The binder covers a surface made mostly of loops on a macro domain-containing protein from Enterobacteriaceae. Exposed leucine and phenylalanine side chains form a greasy patch there, bordered by histidines, threonines and positively charged arginines.

Target sequence: MLIVTQGDITLFNVDAIVNAASTHLHRGGGVGGAIHRAAGPALLTACRTYIRQHGRIRTGDAVLTPAGHLPCRYVIHTVGPHWLFGLRARHQDKLLAKAYYQALMLARENVLQRIAFPCISTGHYFYPHERAARIAINTIIDFLAENGADMDVLCVCYNKRDFRIYQRLLAQAHKPGLVMSPPEIRRPMDM

Starting design, a 63-residue minibinder: MKELARKLRDLLRRIKRQDPDAYREVKEAIREEYKEQAKRGKSSPLLKLVIDIDDGDELDVEV

This is the structural model for those sequences.
């Protein structure tokens, strides 16, 4: 199921929250800063250990770590692209979709049932809010149709602007025959 | 094109101090696109200028 809500992602009781991370998994600011503050120092230690062993991750990749003091089991770190103001826009769209997809694949591989996403790439990465939201919702819907009928995905919007965009886009995607429930993820035979 | 070059330069200036990983990634993305355009005979001098001017500002370059 795909759910859109407004709130502080660090407070959600889910199996994993997704962090909009950098390629070197630095603590950073924005949602990344909030996640690290809520998790405590164990999260940064896990990130530094990963980087020491494997090197930086690439834009569109995802990594799973323990969550420290967060009320979830894991943090999934994924790196979205910067918006380059139209320069190679379709390539950037594919990278953003890949970031969502790779985080979802990690969640499925670890048998996680409830996953919360922030709005990736729309803060300091300057992705146009509606463009990023379309990619997020379409990628999650397509993933759930193919791989994750039992998974609940929350899109947690920090601000009201993104929340309204996500609500509208989700309402447009929820057509008869395009449902998030298991019987309607595939083309229904009983229509 | 001049608006694109200005926006890219402003982005690089903003992230240079705040997110050095992103700074390097964005610079590389711009270089890659410039090279790709050059292969097609459509290179933009403004994209090269954005890269060259930013490289000339070495005050924030880590040794």
């Amino acid at each position: 199921m795909l759910i859109v809500t407004q709130g502080d992602i660090t407070l959600f009781n889910v199996d994993a929250i997704v962090n909009a991370a950098s390629t070197h998994l630095h603590r950073g600011g924005g949602v990344g800063g909030a996640i690290h503050r809520a998790a405590g120092p164990a999260l940064l230690t896990a990130c530094r250990t990963y980087i020491r062993q494997h090197g930086r991750i690439r834009t569109g990749d995802a990594v799973l770590t323990p969550a420290g003091h967060l009320p979830c089991r894991y943090v999934i770190h994924t790196v979205g692209p910067h918006w380059l103001f139209g320069l190679r826009a379709r390539h950037q769209d594919k990278l953003l979709a890949k970031a969502y997809y790779q985080a979802l694949m990690l969640a499925r591989e670890n048998v996680l049932q409830r996953i919360a996403f922030p709005c990736i790439s729309t803060g300091h990465y300057f992705y146009p809010h509606e463009r990023a939201a379309r990619i997020a919702i379409n990628t999650i819907i397509d993933f759930l149709a193919e791989n994750g009928a039992d998974m609940d995905v929350l899109c947690v919007c920090y601000n009201k602007r993104d929340f309204r965009i996500y609500q509208r886009l989700l309402a447009q995607a929820h057509k008869p025959g395009l449902v998030m429930s298991p019987p309607e993820i595939r083309r229904p035979m009983d229509m | 094109m001049k608006e694109l070059a200005r926006k890219l330069r402003d982005l690089l200036r903003r992230i240079k101090r705040q997110d050095p990983d992103a700074y390097r990634e964005v610079k590389e993305a711009i270089r890659e696109e410039y090279k790709e355009q050059a292969k097609r005979g459509k290179s933009s001098p403004l994209l090269k200028l954005v890269i060259d001017i930013d490289d000339g500002d070495e005050l924030d370059v880590e040794v």

All structures here are modeled, so every effect on binding is a prediction, not a measurement.

At the start, L4, K7, L8 and L11 in the binder's first helix lie against the target's L84, F85 and L87. From the second helix, V26 also meets L84, while E25 and E32 form salt bridges with the target's R56 and R88. Between the helices, D19 hydrogen-bonds to the target's Y125. This design is the current lead until a mutant outranks it.

The first mutant combines L4W, L8F and E25L and ranks far lower, with no reliable placement on the target. Aromatic rings may crowd the space where the two leucines met the target's L84, F85 and L87. Leucine at 25 also cannot keep glutamate's bonds to the target's R56 and T59. Any of these could be responsible.

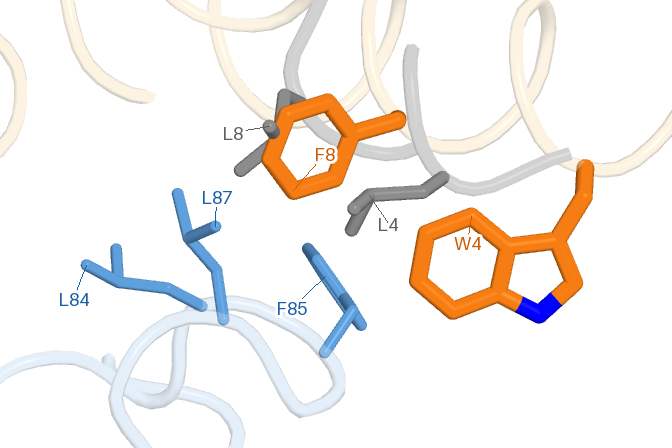
L8F and L4W laid onto the earlier pose near the target's L84, F85 and L87, with old side chains gray, new ones orange and target residues blue. Here and below, any dashes link polar atoms that lie close in one sampled model; a bond that most other predictions lack is treated as absent in the text.

K7Y also ranks far lower, and its position on the target is uncertain. The original lysine, in the first helix, rests against the target's F85, probably through its flexible hydrocarbon stem. Tyrosine might seem a natural partner for phenylalanine, but its rigid ring may not fit here.

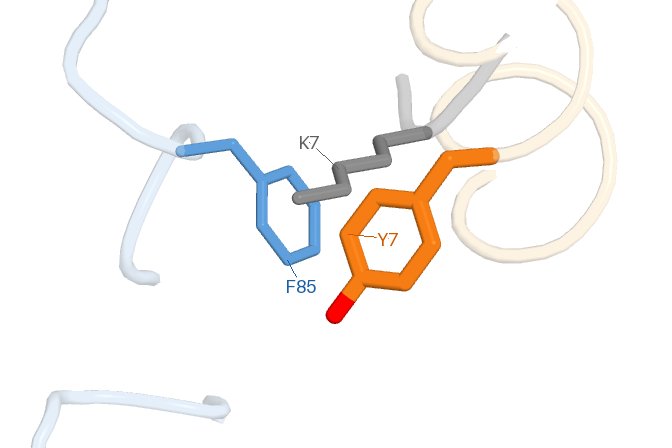
K7Y laid onto the earlier pose beside the target's F85.

With D21G, the design ranks far higher. The aspartate near the start of the second helix leaned on the target's H24, whereas glycine only grazes T23, H24 and R56. New contacts appear elsewhere: the binder's L11 reaches the target's H82, and D19 meets the target's S22 and hydrogen-bonds to the backbone of T23. Removing the side chain plausibly lets this corner settle closer. This mutant becomes the current lead.

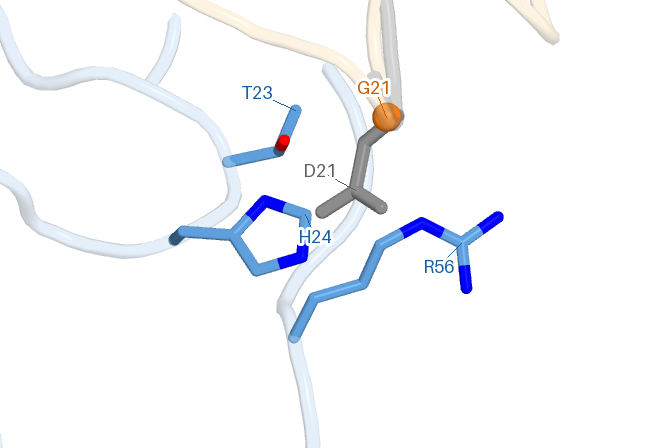
D21G near the target's T23, H24 and R56, with the old binder laid onto the new pose.

L4Y, E33I and L46R together rank far lower. Tyrosine keeps the leucine's contact with the target's F85, but isoleucine at 33 touches only R88, where glutamate also reached L87. In the third helix, arginine at 46 gives up the leucine's contact with L87 too. Uncovering that hydrophobic target residue may be costly, though no replacement is tested separately.

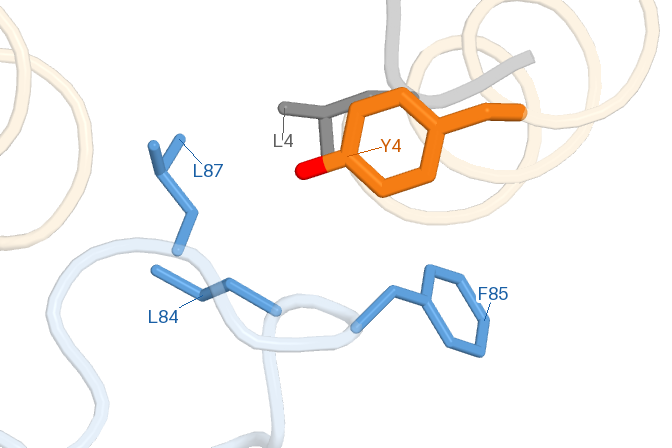
L4Y with the target's L84, F85 and L87.

The mutant carrying L11V, I30K and E33R ranks far lower than the current lead. The shorter valine keeps the target's F85 but loses H82. Position 30 trades a light touch on the target's L87 for one on R88, and position 33 lets go of both. Two new positive charges near an arginine may be unfavorable, although the valine could contribute as well.

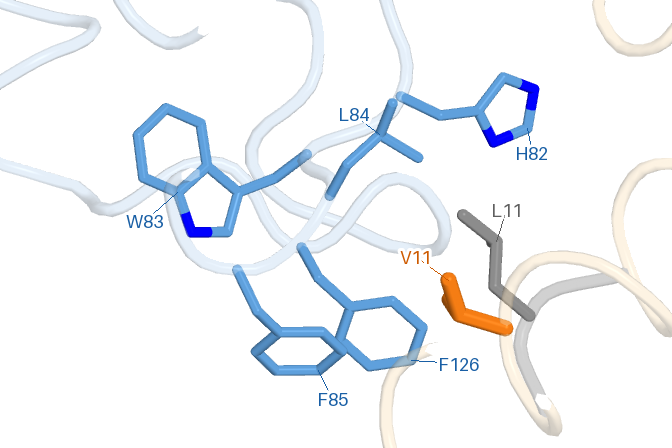
L11V among the target's H82, W83, L84, F85 and F126.

D55K leaves the ranking about level and is not kept. Neither side chain at this binder loop position makes lasting contact with the target, which probably explains why reversing the charge matters so little.

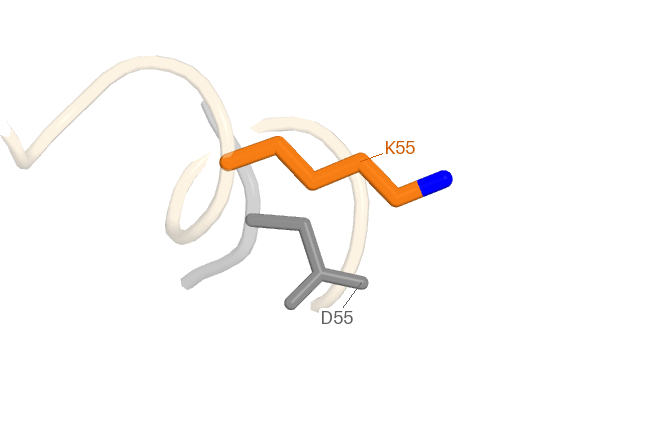
D55K, with no target residue close enough to be drawn.

Combining L8R, L11V and E25L gives a mutant that ranks far lower and has no dependable binding pose. Arginine brings a charge to where leucine met the target's L84, and valine shortens the side chain that reached H82 and F85. Leucine at 25 cannot hydrogen-bond to the target's T59 as glutamate did. Their separate costs are unknown.

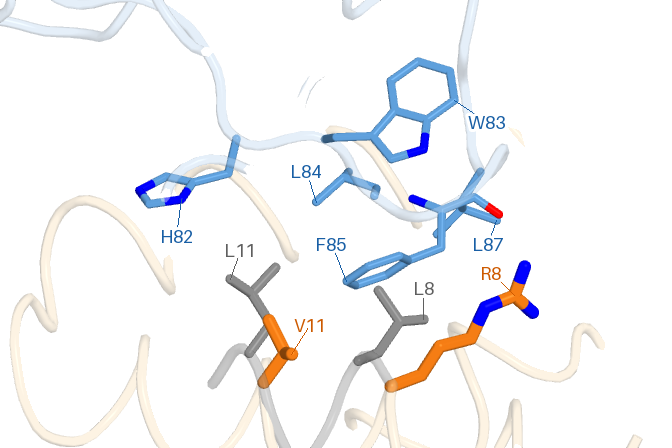
L11V and L8R laid onto the earlier pose near the target's H82, L84, F85 and L87.

L11G ranks lower. The leucine spanned the target's H82 and F85, while glycine barely reaches F85. Other contacts rearrange, with the binder's L8 gaining the target's L87 and its P20 losing H24. The likely cost is lost hydrophobic packing, and glycine may also weaken the helix.

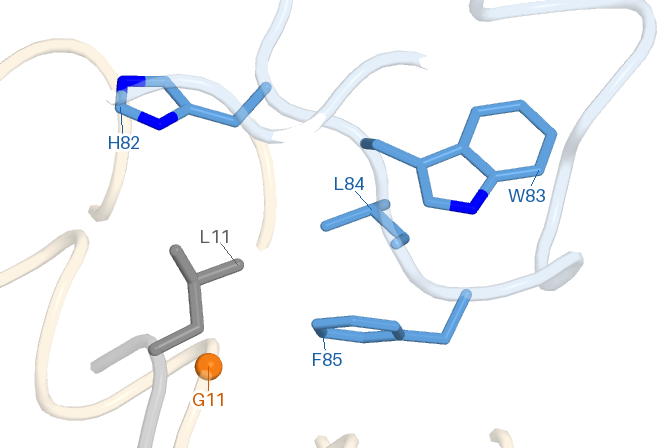
L11G beside the target's H82, W83, L84 and F85.

For A29D, the ranking is essentially unchanged. Alanine in the second helix only brushed the target's L84 and R88, whereas aspartate presses against both and forms a salt bridge with R88. An exposed ion pair may barely repay the cost of shedding water. The current lead stays.

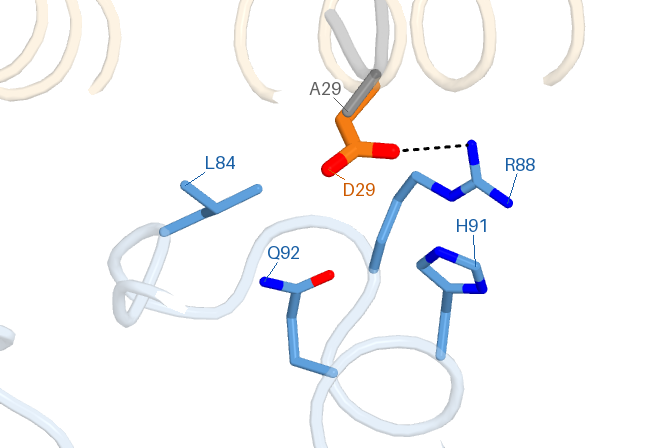
A29D with the target's L84, R88, H91 and Q92.

L8I, R14L and A22G produce a mutant that ranks far lower. Position 8 shifts from the target's L84 to F85. Leucine at 14 still touches the target's F126 but loses arginine's hydrogen bond to the H124 backbone. Glycine at 22 gains a backbone hydrogen bond to the target's T23, yet the binder's D19 and P20 lose packing against T23 and H24. The losses may outweigh the new bond.

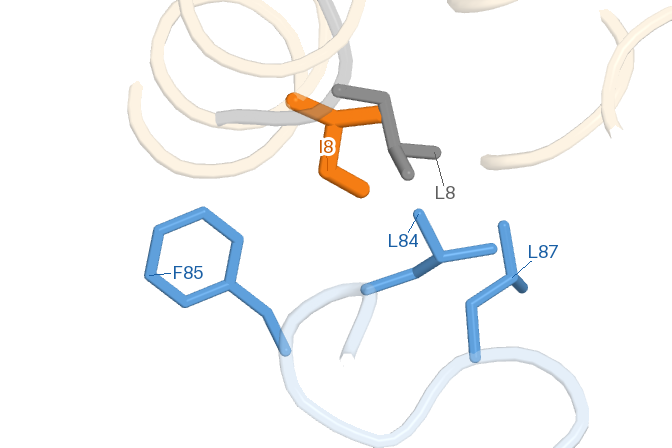
L8I near the target's L84, F85 and L87.

The combination of K2S, A29P and S43D ranks lower. Binder positions 2 and 43 stay clear of the target before and after. Proline at 29 sits against the target's R88 but loses alanine's slight contact with L84. Because proline interrupts a helix's backbone hydrogen bonds, it is a plausible but unproven cause.

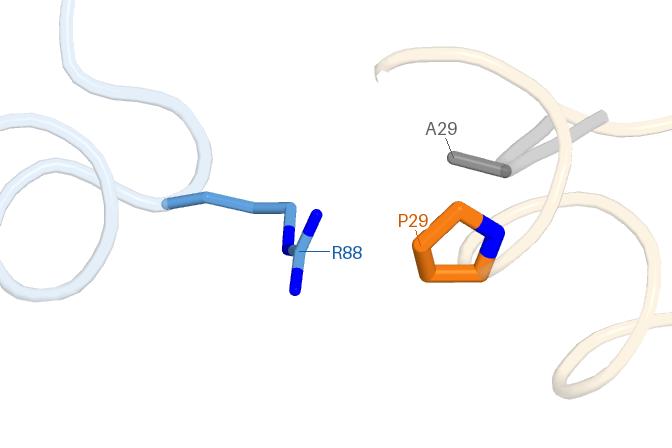
A29P beside the target's R88, with the old binder laid onto the new pose.

L11S, too, ranks lower. Serine still touches the target's F85 but not H82, and the surrounding contacts shift as they did with glycine. Both results suggest that this position benefits from a sizeable hydrophobic side chain.

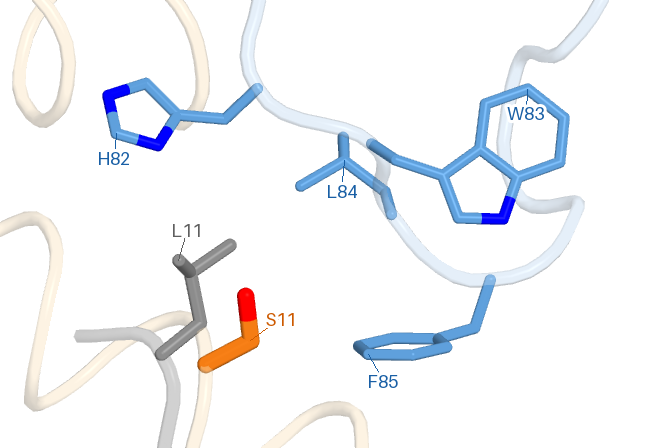
L11S with the target's H82, W83, L84 and F85.

A mutant with V26P, I30V and E32I ranks far lower, and no clear pose emerges. Proline replaces the valine that met the target's L84 and may distort the second helix. The other two replacements alter residues that only skimmed the target's L87 and R88, but their effects cannot be separated out.

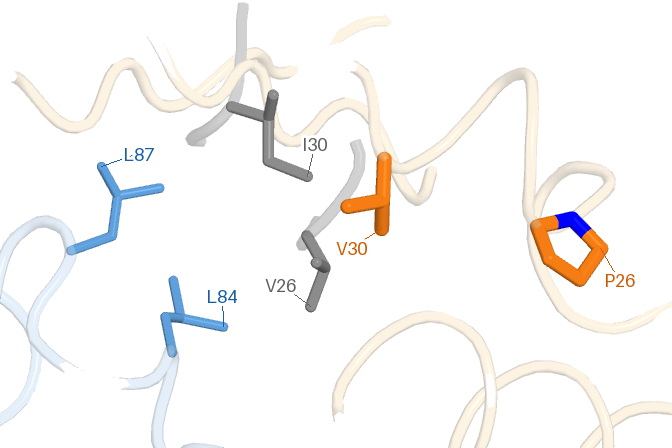
V26P and I30V laid onto the earlier pose near the target's L84 and L87.

Q18E, V26I and A29D together rank higher. Glutamine at the end of the first helix only brushed the target's S22 and H26, whereas glutamate hydrogen-bonds to H124. Isoleucine keeps valine's contact with the target's L84 and adds hydrophobic bulk. Aspartate pairs with the target's R88 and touches H91. Meanwhile the binder's L11 exchanges the target's H82 for L84 and F126. Since A29D alone made little difference, the gain probably involves one or both of the other replacements. All three carry forward into the current lead.

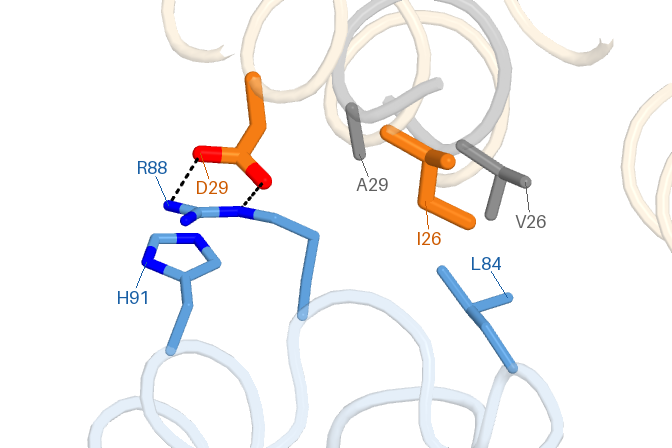
A29D and V26I with the target's L84, R88 and H91.

With G21T, A22H and I26A, the design ranks far lower and cannot be placed with confidence. Threonine and histidine add bulk where small residues lay near the target's T23, H24, R56 and H82, while alanine shrinks the side chain that met L84. Crowding, lost packing or both could explain the drop.

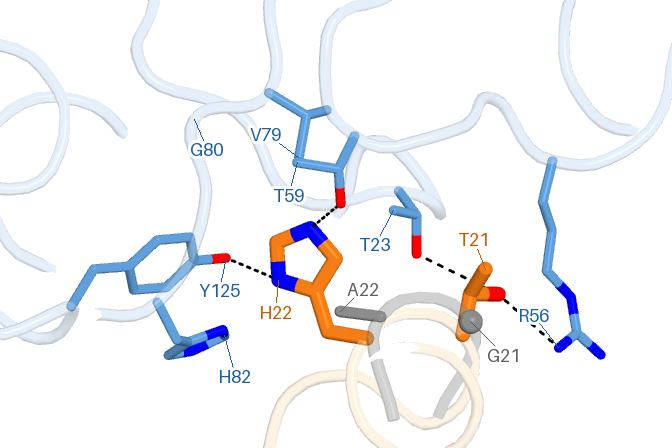
A22H and G21T near the target's T23, R56, T59, H82 and Y125.

The best design overall carries Q18E, D21G, V26I and A29D. It ranks far higher than the start, and its interface is predicted with confidence.

Final design: MKELARKLRDLLRRIKREDPGAYREIKEDIREEYKEQAKRGKSSPLLKLVIDIDDGDELDVEV

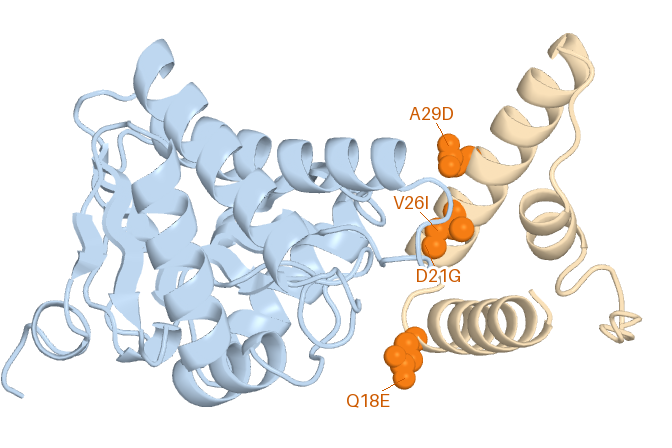
The final complex, with the target pale blue, the binder pale orange and side chains that differ from the start as orange spheres.

The predictions favor a binder that covers the target's L84, F85 and L87 with aliphatic side chains: leucine at binder positions 4, 8, 11 and 47, and isoleucine at 26 and 30, joined by the stem of K7. Around that patch they favor acidic residues, with D19 bonding to the target's T23 and Y125, E25 to T59, E18 to H124, E28 to R58, and D29 and E33 to R88. An added salt bridge alone, however, need not improve predicted binding. The clearest single gain comes from glycine at binder position 21, beside the target's T23 and H24.

Single replacements argue against tyrosine at binder position 7 and glycine or serine at 11. Combined ones suggest, less firmly, avoiding aromatic rings at 4 and 8, bulk at 21 and 22, prolines within the second helix, loss of the glutamate at 25, and positive charges facing the target's R88.